Target, a DUF2693 domain-containing protein from Bacteroidales: MKVNKSKLFKIAHAILRKGEAENFSQALKSAWKAIKVYSRMLVGSVEFTFKKVNGEIRHAIGTLFNLNYVRKATGEGDTKNADVISFWDCEKEAFRSFKAATLI

Starting minibinder: SPFYDRFESLVLNGGSYSQLNGVLAAALKKYAGDLSADEMDAAIDLFPQMESLISQIIAGDLSKKPKVLELMRQFLKVLEEAEKRAAAERARNQ

Folding the sequences together gives this model.
């Protein structure tokens, strides 16, 4: 799996800036886990779990594979929301997102 | 390694949590472009272990100094071996 390392630090710093991790190590682990999910979604469907804003646990199946390039281009330039990962929710049949810090 | 020397100095001379973690983050940032996914996994897995030992040393458990220095050597070895691998690949592509 090829990893975008510049995205790693952008996500980690966004997590810290938003106060969603106690320290850089926790922010870095969350960012890395999110990048692994993101990278797997580029080549297929991925099962993952995250905590919703209301506190409920969501078990999701998501993908970014072969979506006719309809995805919003939020690439490496969006530092404010670098920690927000968009995906096609296979169960809800719609685009959804999760924040890296909420990934379980 | 200048990262090891600075880290060791901070450990031995009572460096703060922020200073010690700063050295780890700086080292990872310098080498991040050379790491494979497996090498990144290995490097990041060492972070919580070193942070835990740093916290214990700062809280007064000085017996943890040798272990954190050993983990720092392992951490830097992962990073430096990745750099050597990447540099060799670049040289072959010249």
């Amino acid at each position: 799996m090829k990893v975008n390392k510049s995205k790693l630090f952008k996500i980690a710093h966004a997590i810290l800036r938003k106060g969603e991790a106690e320290n850089f190590s926790q922010a870095l682990k969350s960012a890395w886990k999110a990048i692994k999910v993101y990278s797997r979604m580029l080549v297929g469907s991925v099962e993952f779990t995250f905590k919703k804003v209301n506190g409920e646990i969501r078990h999701a199946i998501g993908t970014l594979f072969n979506l006719n390039y309809v995805r919003k281009a939020t690439g490496e330039g969006d530092t404010k929301n670098a920690d927000v990962i968009s995906f096609w929710d296979c169960e809800k049949e719609a685009f959804r997102s999760f924040k890296a810090a909420t990934l379980i | 390694s200048p990262f090891y020397d600075r880290f060791e100095s901070l450990v031995l001379n009572g460096g703060s949590y922020s200073q010690l973690n700063g050295v780890l983050a700086a080292a990872l940032k310098k080498y991040a472009g050379d790491l494979s996914a497996d090498e990144m996994d290995a490097a990041i897995d060492l972070f919580p272990q070193m942070e835990s030992l740093i916290s214990q040393i700062i809280a007064g458990d000085l017996s943890k100094k040798p272990k954190v220095l050993e983990l720092m050597r392992q951490f830097l070895k992962v990073l430096e071996e990745a750099e050597k691998r990447a540099a060799a690949e670049r040289a072959r592509n010249q």

All structures and binding effects described here were computed rather than measured, and would need confirming by experiment.

## Variant 1: Positions 37 and 41

Two edits in binder helix 3, Ala37 to Leu and Asp41 to Thr, gave a variant that scored below the starting design. Ala37 had rested against target Trp32, while Asp41 had formed a hydrogen bond with that tryptophan and a salt bridge with target Lys36. The variant could not be placed reliably on the target. Losing the acid was a plausible cause, but the two edits were not separated. The starting design remained the current lead.

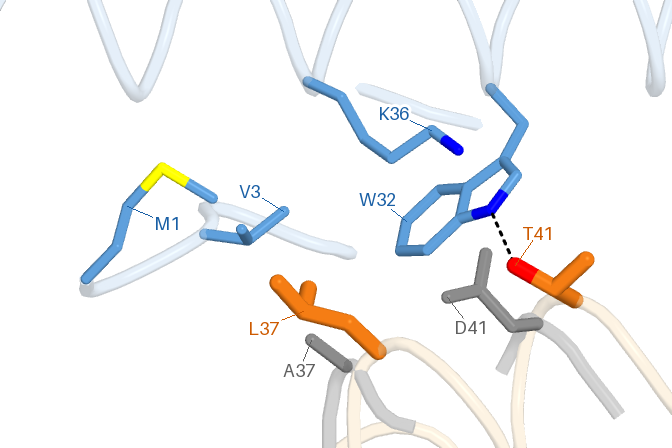
Ala37 to Leu and Asp41 to Thr, with old side chains in gray, new ones in orange, and target Met1, Val3, Trp32 and Lys36 in blue. In every panel, a dashed line is a polar contact in that particular model; only those that persist from model to model count as bonds in the text.

## Variant 2: Position 41

With Asp41 to Gly alone, predicted affinity fell sharply, and no dependable binding mode emerged. Glycine has no side chain to bond with target Trp32 or Lys36, and its flexibility may also have weakened helix 3.

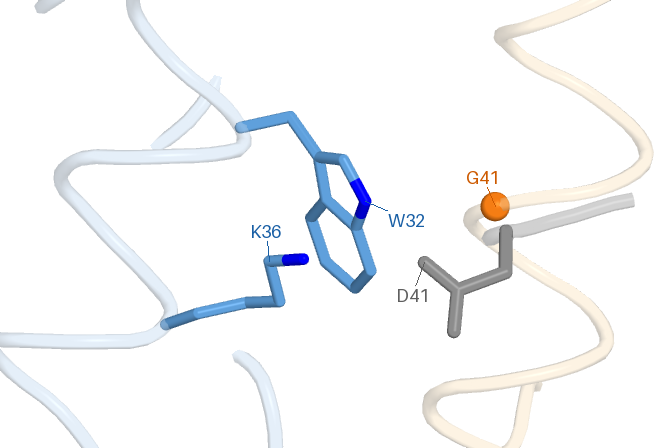
Asp41 to Gly, beside target Trp32 and Lys36.

## Variant 3: Position 51

Glu51 to Gln, further along helix 3, underperformed the current lead in silico. The glutamate had lain against target Ser25, hydrogen bonding to both its backbone and its side chain. Glutamine bonded to target Gln26 instead, and nonpolar contacts with target Phe9 and Leu28 were lost elsewhere. A carboxylate accepts hydrogen bonds through both oxygens, which probably suited Ser25 better than an amide did.

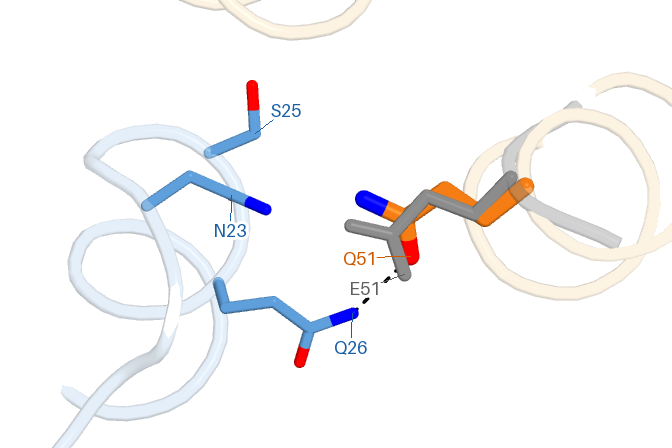
Glu51 to Gln near target Asn23, Ser25 and Gln26, with the old binder overlaid on the new pose.

## Variant 4: Position 28

Changing binder Leu28 to Asn in helix 2 produced a variant that scored far below the current lead. The leucine had touched target Phe9 and Leu28, whereas the variant had no trustworthy placement. A small polar amide was probably a poor match for this hydrophobic patch.

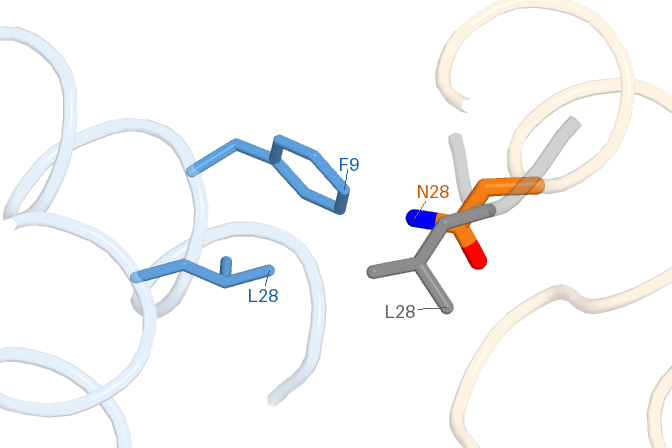
Binder Leu28 to Asn near target Phe9 and Leu28, with the variant overlaid on the earlier design's pose.

## Variant 5: Position 37

Predicted affinity rose with Ala37 to Glu. Alanine had reached only target Trp32; glutamate kept that contact, extended to target Met1 and Lys36, and formed a salt bridge with target Arg40. Binder Glu51 also gained contact with target Asn23. A larger polar side chain seemed to suit this basic region, although the gain could not be assigned to the charge itself. This variant became the current lead.

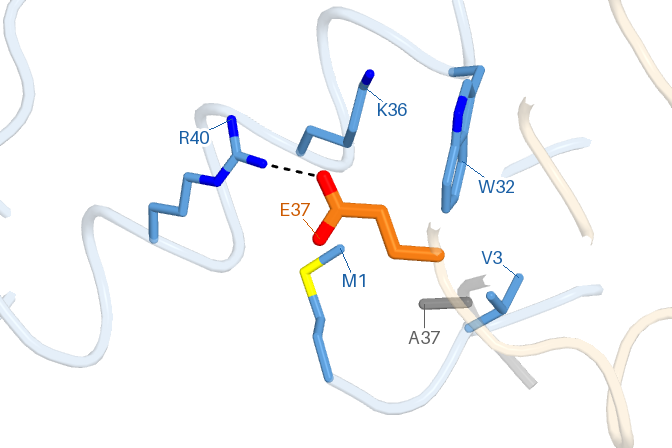
Ala37 to Glu, with target Met1, Val3, Trp32, Lys36 and Arg40.

## Variant 6: Position 32

In helix 2, Ala32 to Leu outperformed the current lead in silico. Where alanine had met only target Lys5, leucine lay against target Lys5, Leu8 and Phe9, and its backbone hydrogen bonded to Lys5. Binder Glu51 added a bond to the backbone of target Phe24. The longer side chain probably helped by covering surface beyond alanine's reach, and the edit was carried forward.

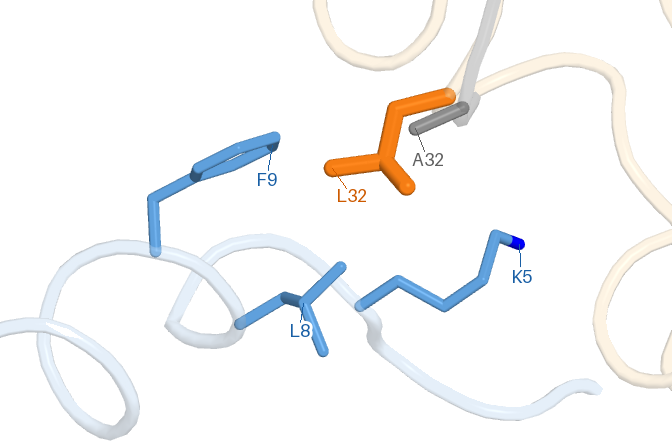
Ala32 to Leu, beside target Lys5, Leu8 and Phe9.

## Variant 7: Position 29

Binder Lys29 to Tyr, also in helix 2, scored below the current lead. Tyrosine retained the lysine's contact with target Phe9 and added one with target Lys5, while other binder residues gained contacts with target Met1 and Val3. However, Lys5 lost its hydrogen bonds to the backbones of binder Leu32 and Leu35, along with its contact with binder Met40. The bulky ring may have displaced Lys5, and the edit was dropped.

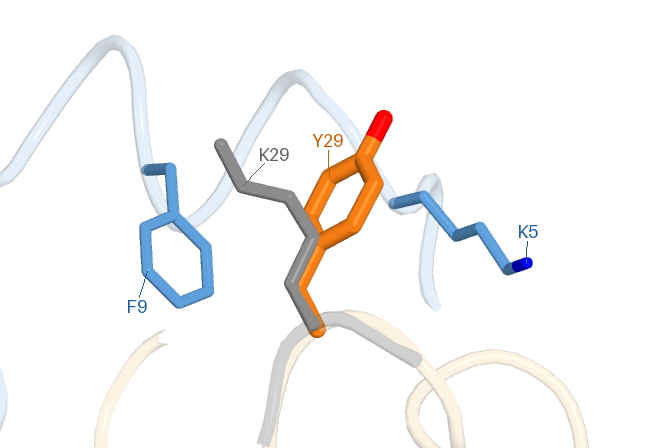
Binder Lys29 to Tyr, with target Lys5 and Phe9.

## Variant 8: Positions 44 and 48

When Ile44 to Leu was paired with Pro48 to Ala in helix 3, predicted affinity rose. Leu44 kept the isoleucine's contacts with target Lys29 and Trp32 and also reached target Leu28. Pro48 had rested on target Ser25, whereas alanine only grazed target Ser25 and Lys29. Elsewhere, binder Glu37 traded contact with target Lys36 for Val3, binder Ala25 left target Phe24, and binder Leu32 lost its backbone bond to target Lys5.

Better hydrophobic fit and a more regular helix without proline were both plausible explanations, and neither edit could be credited alone. Both entered the current lead.

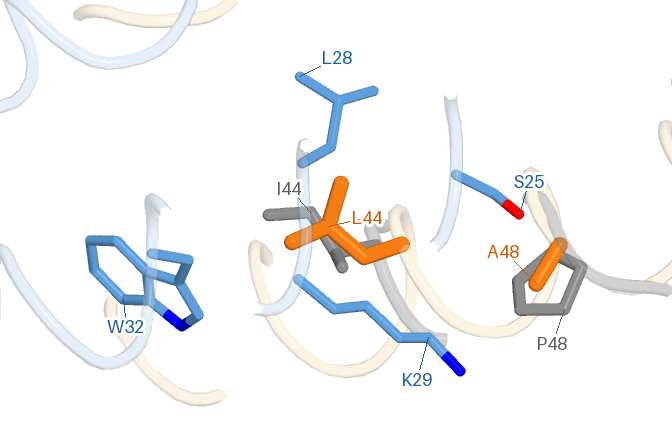
Ile44 to Leu and Pro48 to Ala, with target Ser25, Leu28, Lys29 and Trp32.

## Variant 9: Position 40

Binder Met40 to Arg, in helix 3, underperformed in silico by a wide margin. Methionine had contacted target Lys5 and Trp32, but arginine kept only Trp32. Despite some new contacts elsewhere, binder Leu28 parted from target Phe9, and binder Leu35 lost its backbone bond to Lys5. A positive charge was probably unfavorable in this largely nonpolar site beside a lysine, and the edit was not kept.

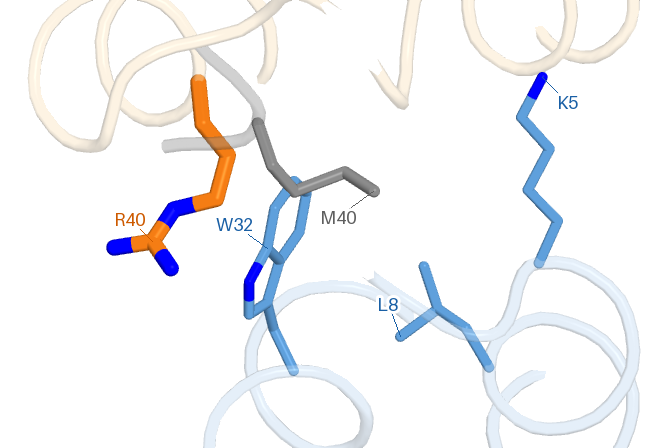
Binder Met40 to Arg, near target Lys5, Leu8 and Trp32.

## Variant 10: Position 32

Leu32 to Arg left predicted affinity essentially unchanged. Arginine gave up leucine's packing against target Lys5 and Leu8, but still touched target Phe9 and hydrogen bonded to the Lys5 backbone. Binder Met40 meanwhile picked up Leu8. These changes may have offset one another, suggesting that reach mattered more here than strict hydrophobicity. The current lead kept leucine.

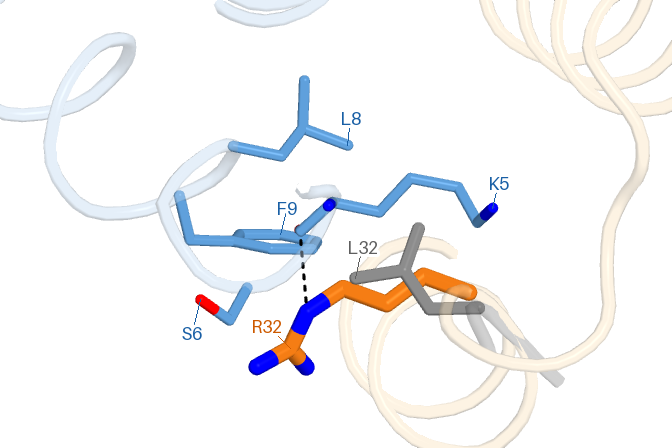
Leu32 to Arg, with target Lys5, Ser6, Leu8 and Phe9.

## Variant 11: Position 40

The Met40 to Val variant scored about level with the current lead. Valine contacted target Lys5 and Trp32 just as methionine had, so a shorter nonpolar side chain appeared sufficient. Methionine was retained.

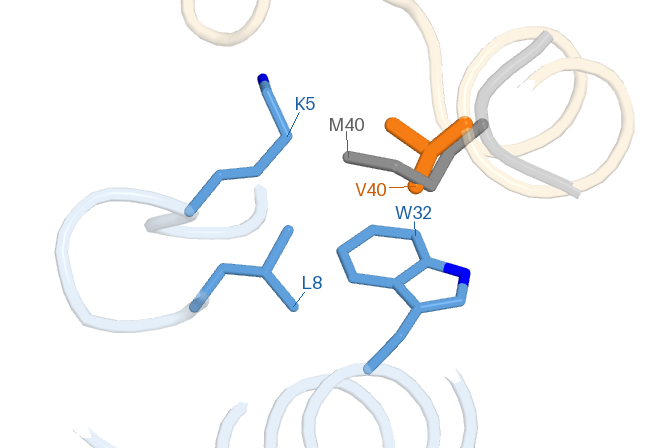
Met40 to Val, beside target Lys5, Leu8 and Trp32.

## Variant 12: Position 47

Predicted affinity fell steeply with Phe47 to Ala in helix 3. The ring had spanned target Phe24, Ser25 and Leu28, while alanine merely brushed Ser25. Removing so much nonpolar bulk probably left a gap in the interface, and the current lead stood.

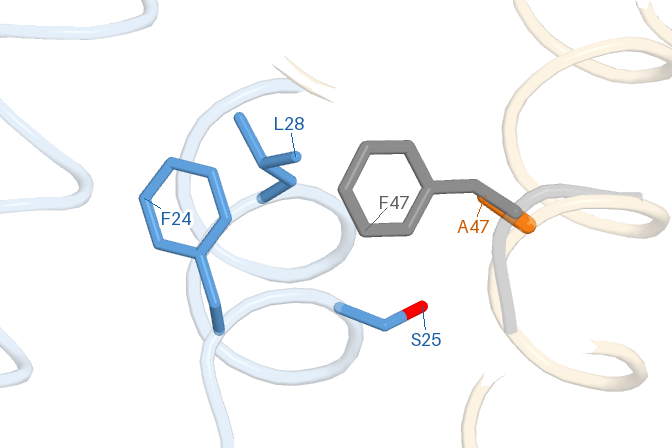
Phe47 to Ala, with target Phe24, Ser25 and Leu28.

## Variant 13: Position 41

Asp41 to Tyr scored far below the current lead. The hydrogen bond to target Trp32 and the salt bridge to target Lys36 gave way to glancing contacts. Binder Glu37 also lost touch with target Val3 and Trp32, and binder Leu35 lost its bond to target Lys5. Together with the glycine result, this suggested a need for aspartate's compact, charged group.

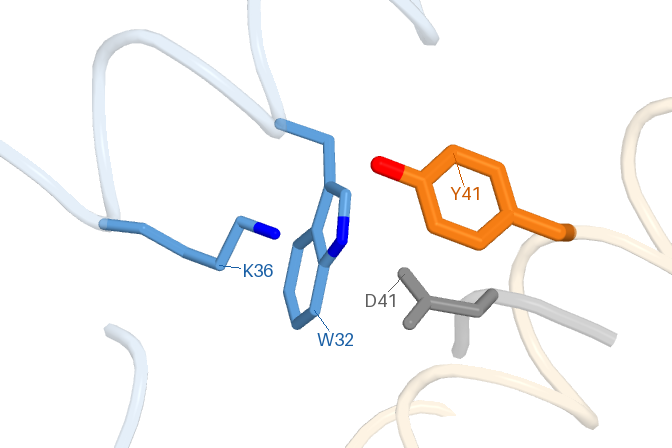
Asp41 to Tyr, near target Trp32 and Lys36.

## Variant 14: Position 40

With Met40 to Leu, predicted affinity held steady. Leucine preserved the contacts with target Lys5 and Trp32, consistent with a site that accepted aliphatic side chains of several shapes. The current lead again kept methionine.

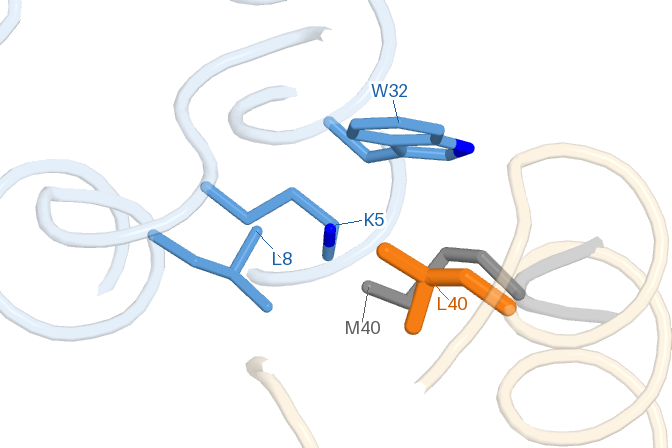
Met40 to Leu, with target Lys5, Leu8 and Trp32.

## Variant 15: Position 73

Arg73 to Gln, in helix 4, roughly matched the current lead in silico. Neither residue made lasting contact with the target, which probably explained the lack of effect. The edit was not adopted.

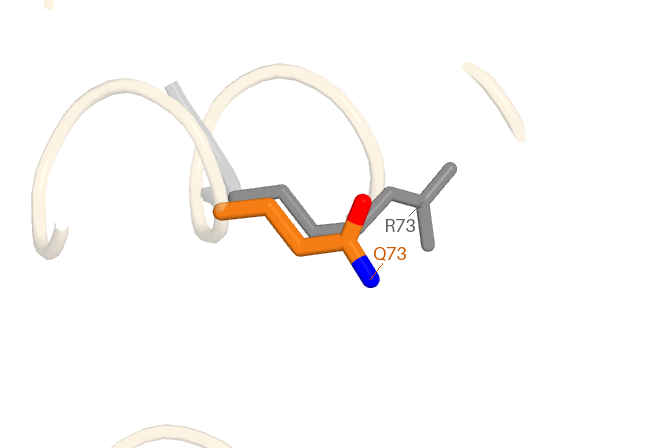
Arg73 to Gln, with no target residue close enough to be drawn.

## Variant 16: Position 37

Glu37 to Asn scored on a par with the current lead. Asparagine stayed against target Trp32 but lost the contact with target Val3 and the salt bridge to target Arg40, while binder Met40 shifted from target Lys5 to Leu8. The salt bridge therefore appeared dispensable, and the contacts did not fully explain glutamate's earlier advantage over alanine. Glutamate was retained.

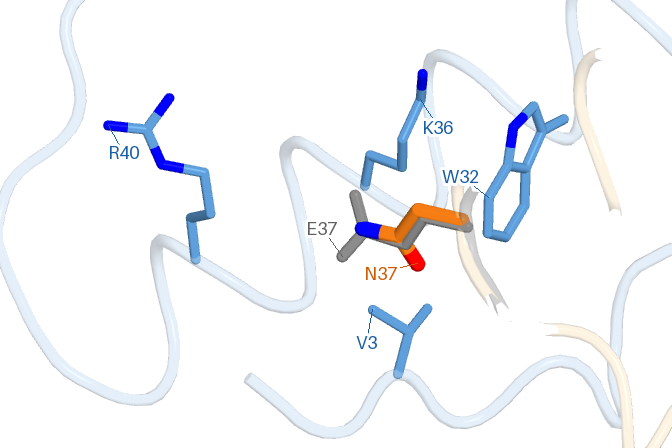
Glu37 to Asn, with target Val3, Trp32, Lys36 and Arg40.

## Final design

Variant 8 ranked best overall, carrying Ala32 to Leu, Ala37 to Glu, Ile44 to Leu and Pro48 to Ala. It scored far above the starting design, and its interface was predicted with confidence.

Final sequence: SPFYDRFESLVLNGGSYSQLNGVLAAALKKYLGDLSEDEMDAALDLFAQMESLISQIIAGDLSKKPKVLELMRQFLKVLEEAEKRAAAERARNQ

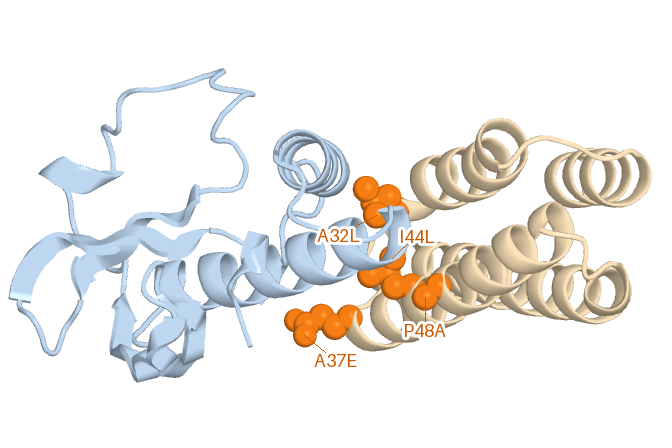
The final complex, with the target in pale blue, the binder in pale orange and side chains that differ from the start as orange spheres.

## What the predictions favored

The predictions favored a binder that covered the target's hydrophobic surface with helices 2 and 3. Binder Leu28 against target Phe9, and binder Phe47 across target Phe24, Ser25 and Leu28, supplied the key nonpolar bulk. Two binder acids complemented them: Asp41 at target Trp32 and Lys36, and Glu51 at target Ser25 and the adjacent backbone.

Other binder positions allowed more choice: a long side chain such as Leu or Arg at 32, a polar Glu or Asn at 37, and a nonpolar Met, Val or Leu at 40. Leu44 and Ala48 were favored as a pair. The predictions argued against replacing Asp41, neutralizing Glu51, shrinking Phe47, making binder position 28 polar, or placing tyrosine at binder position 29 or arginine at 40, both close to target Lys5.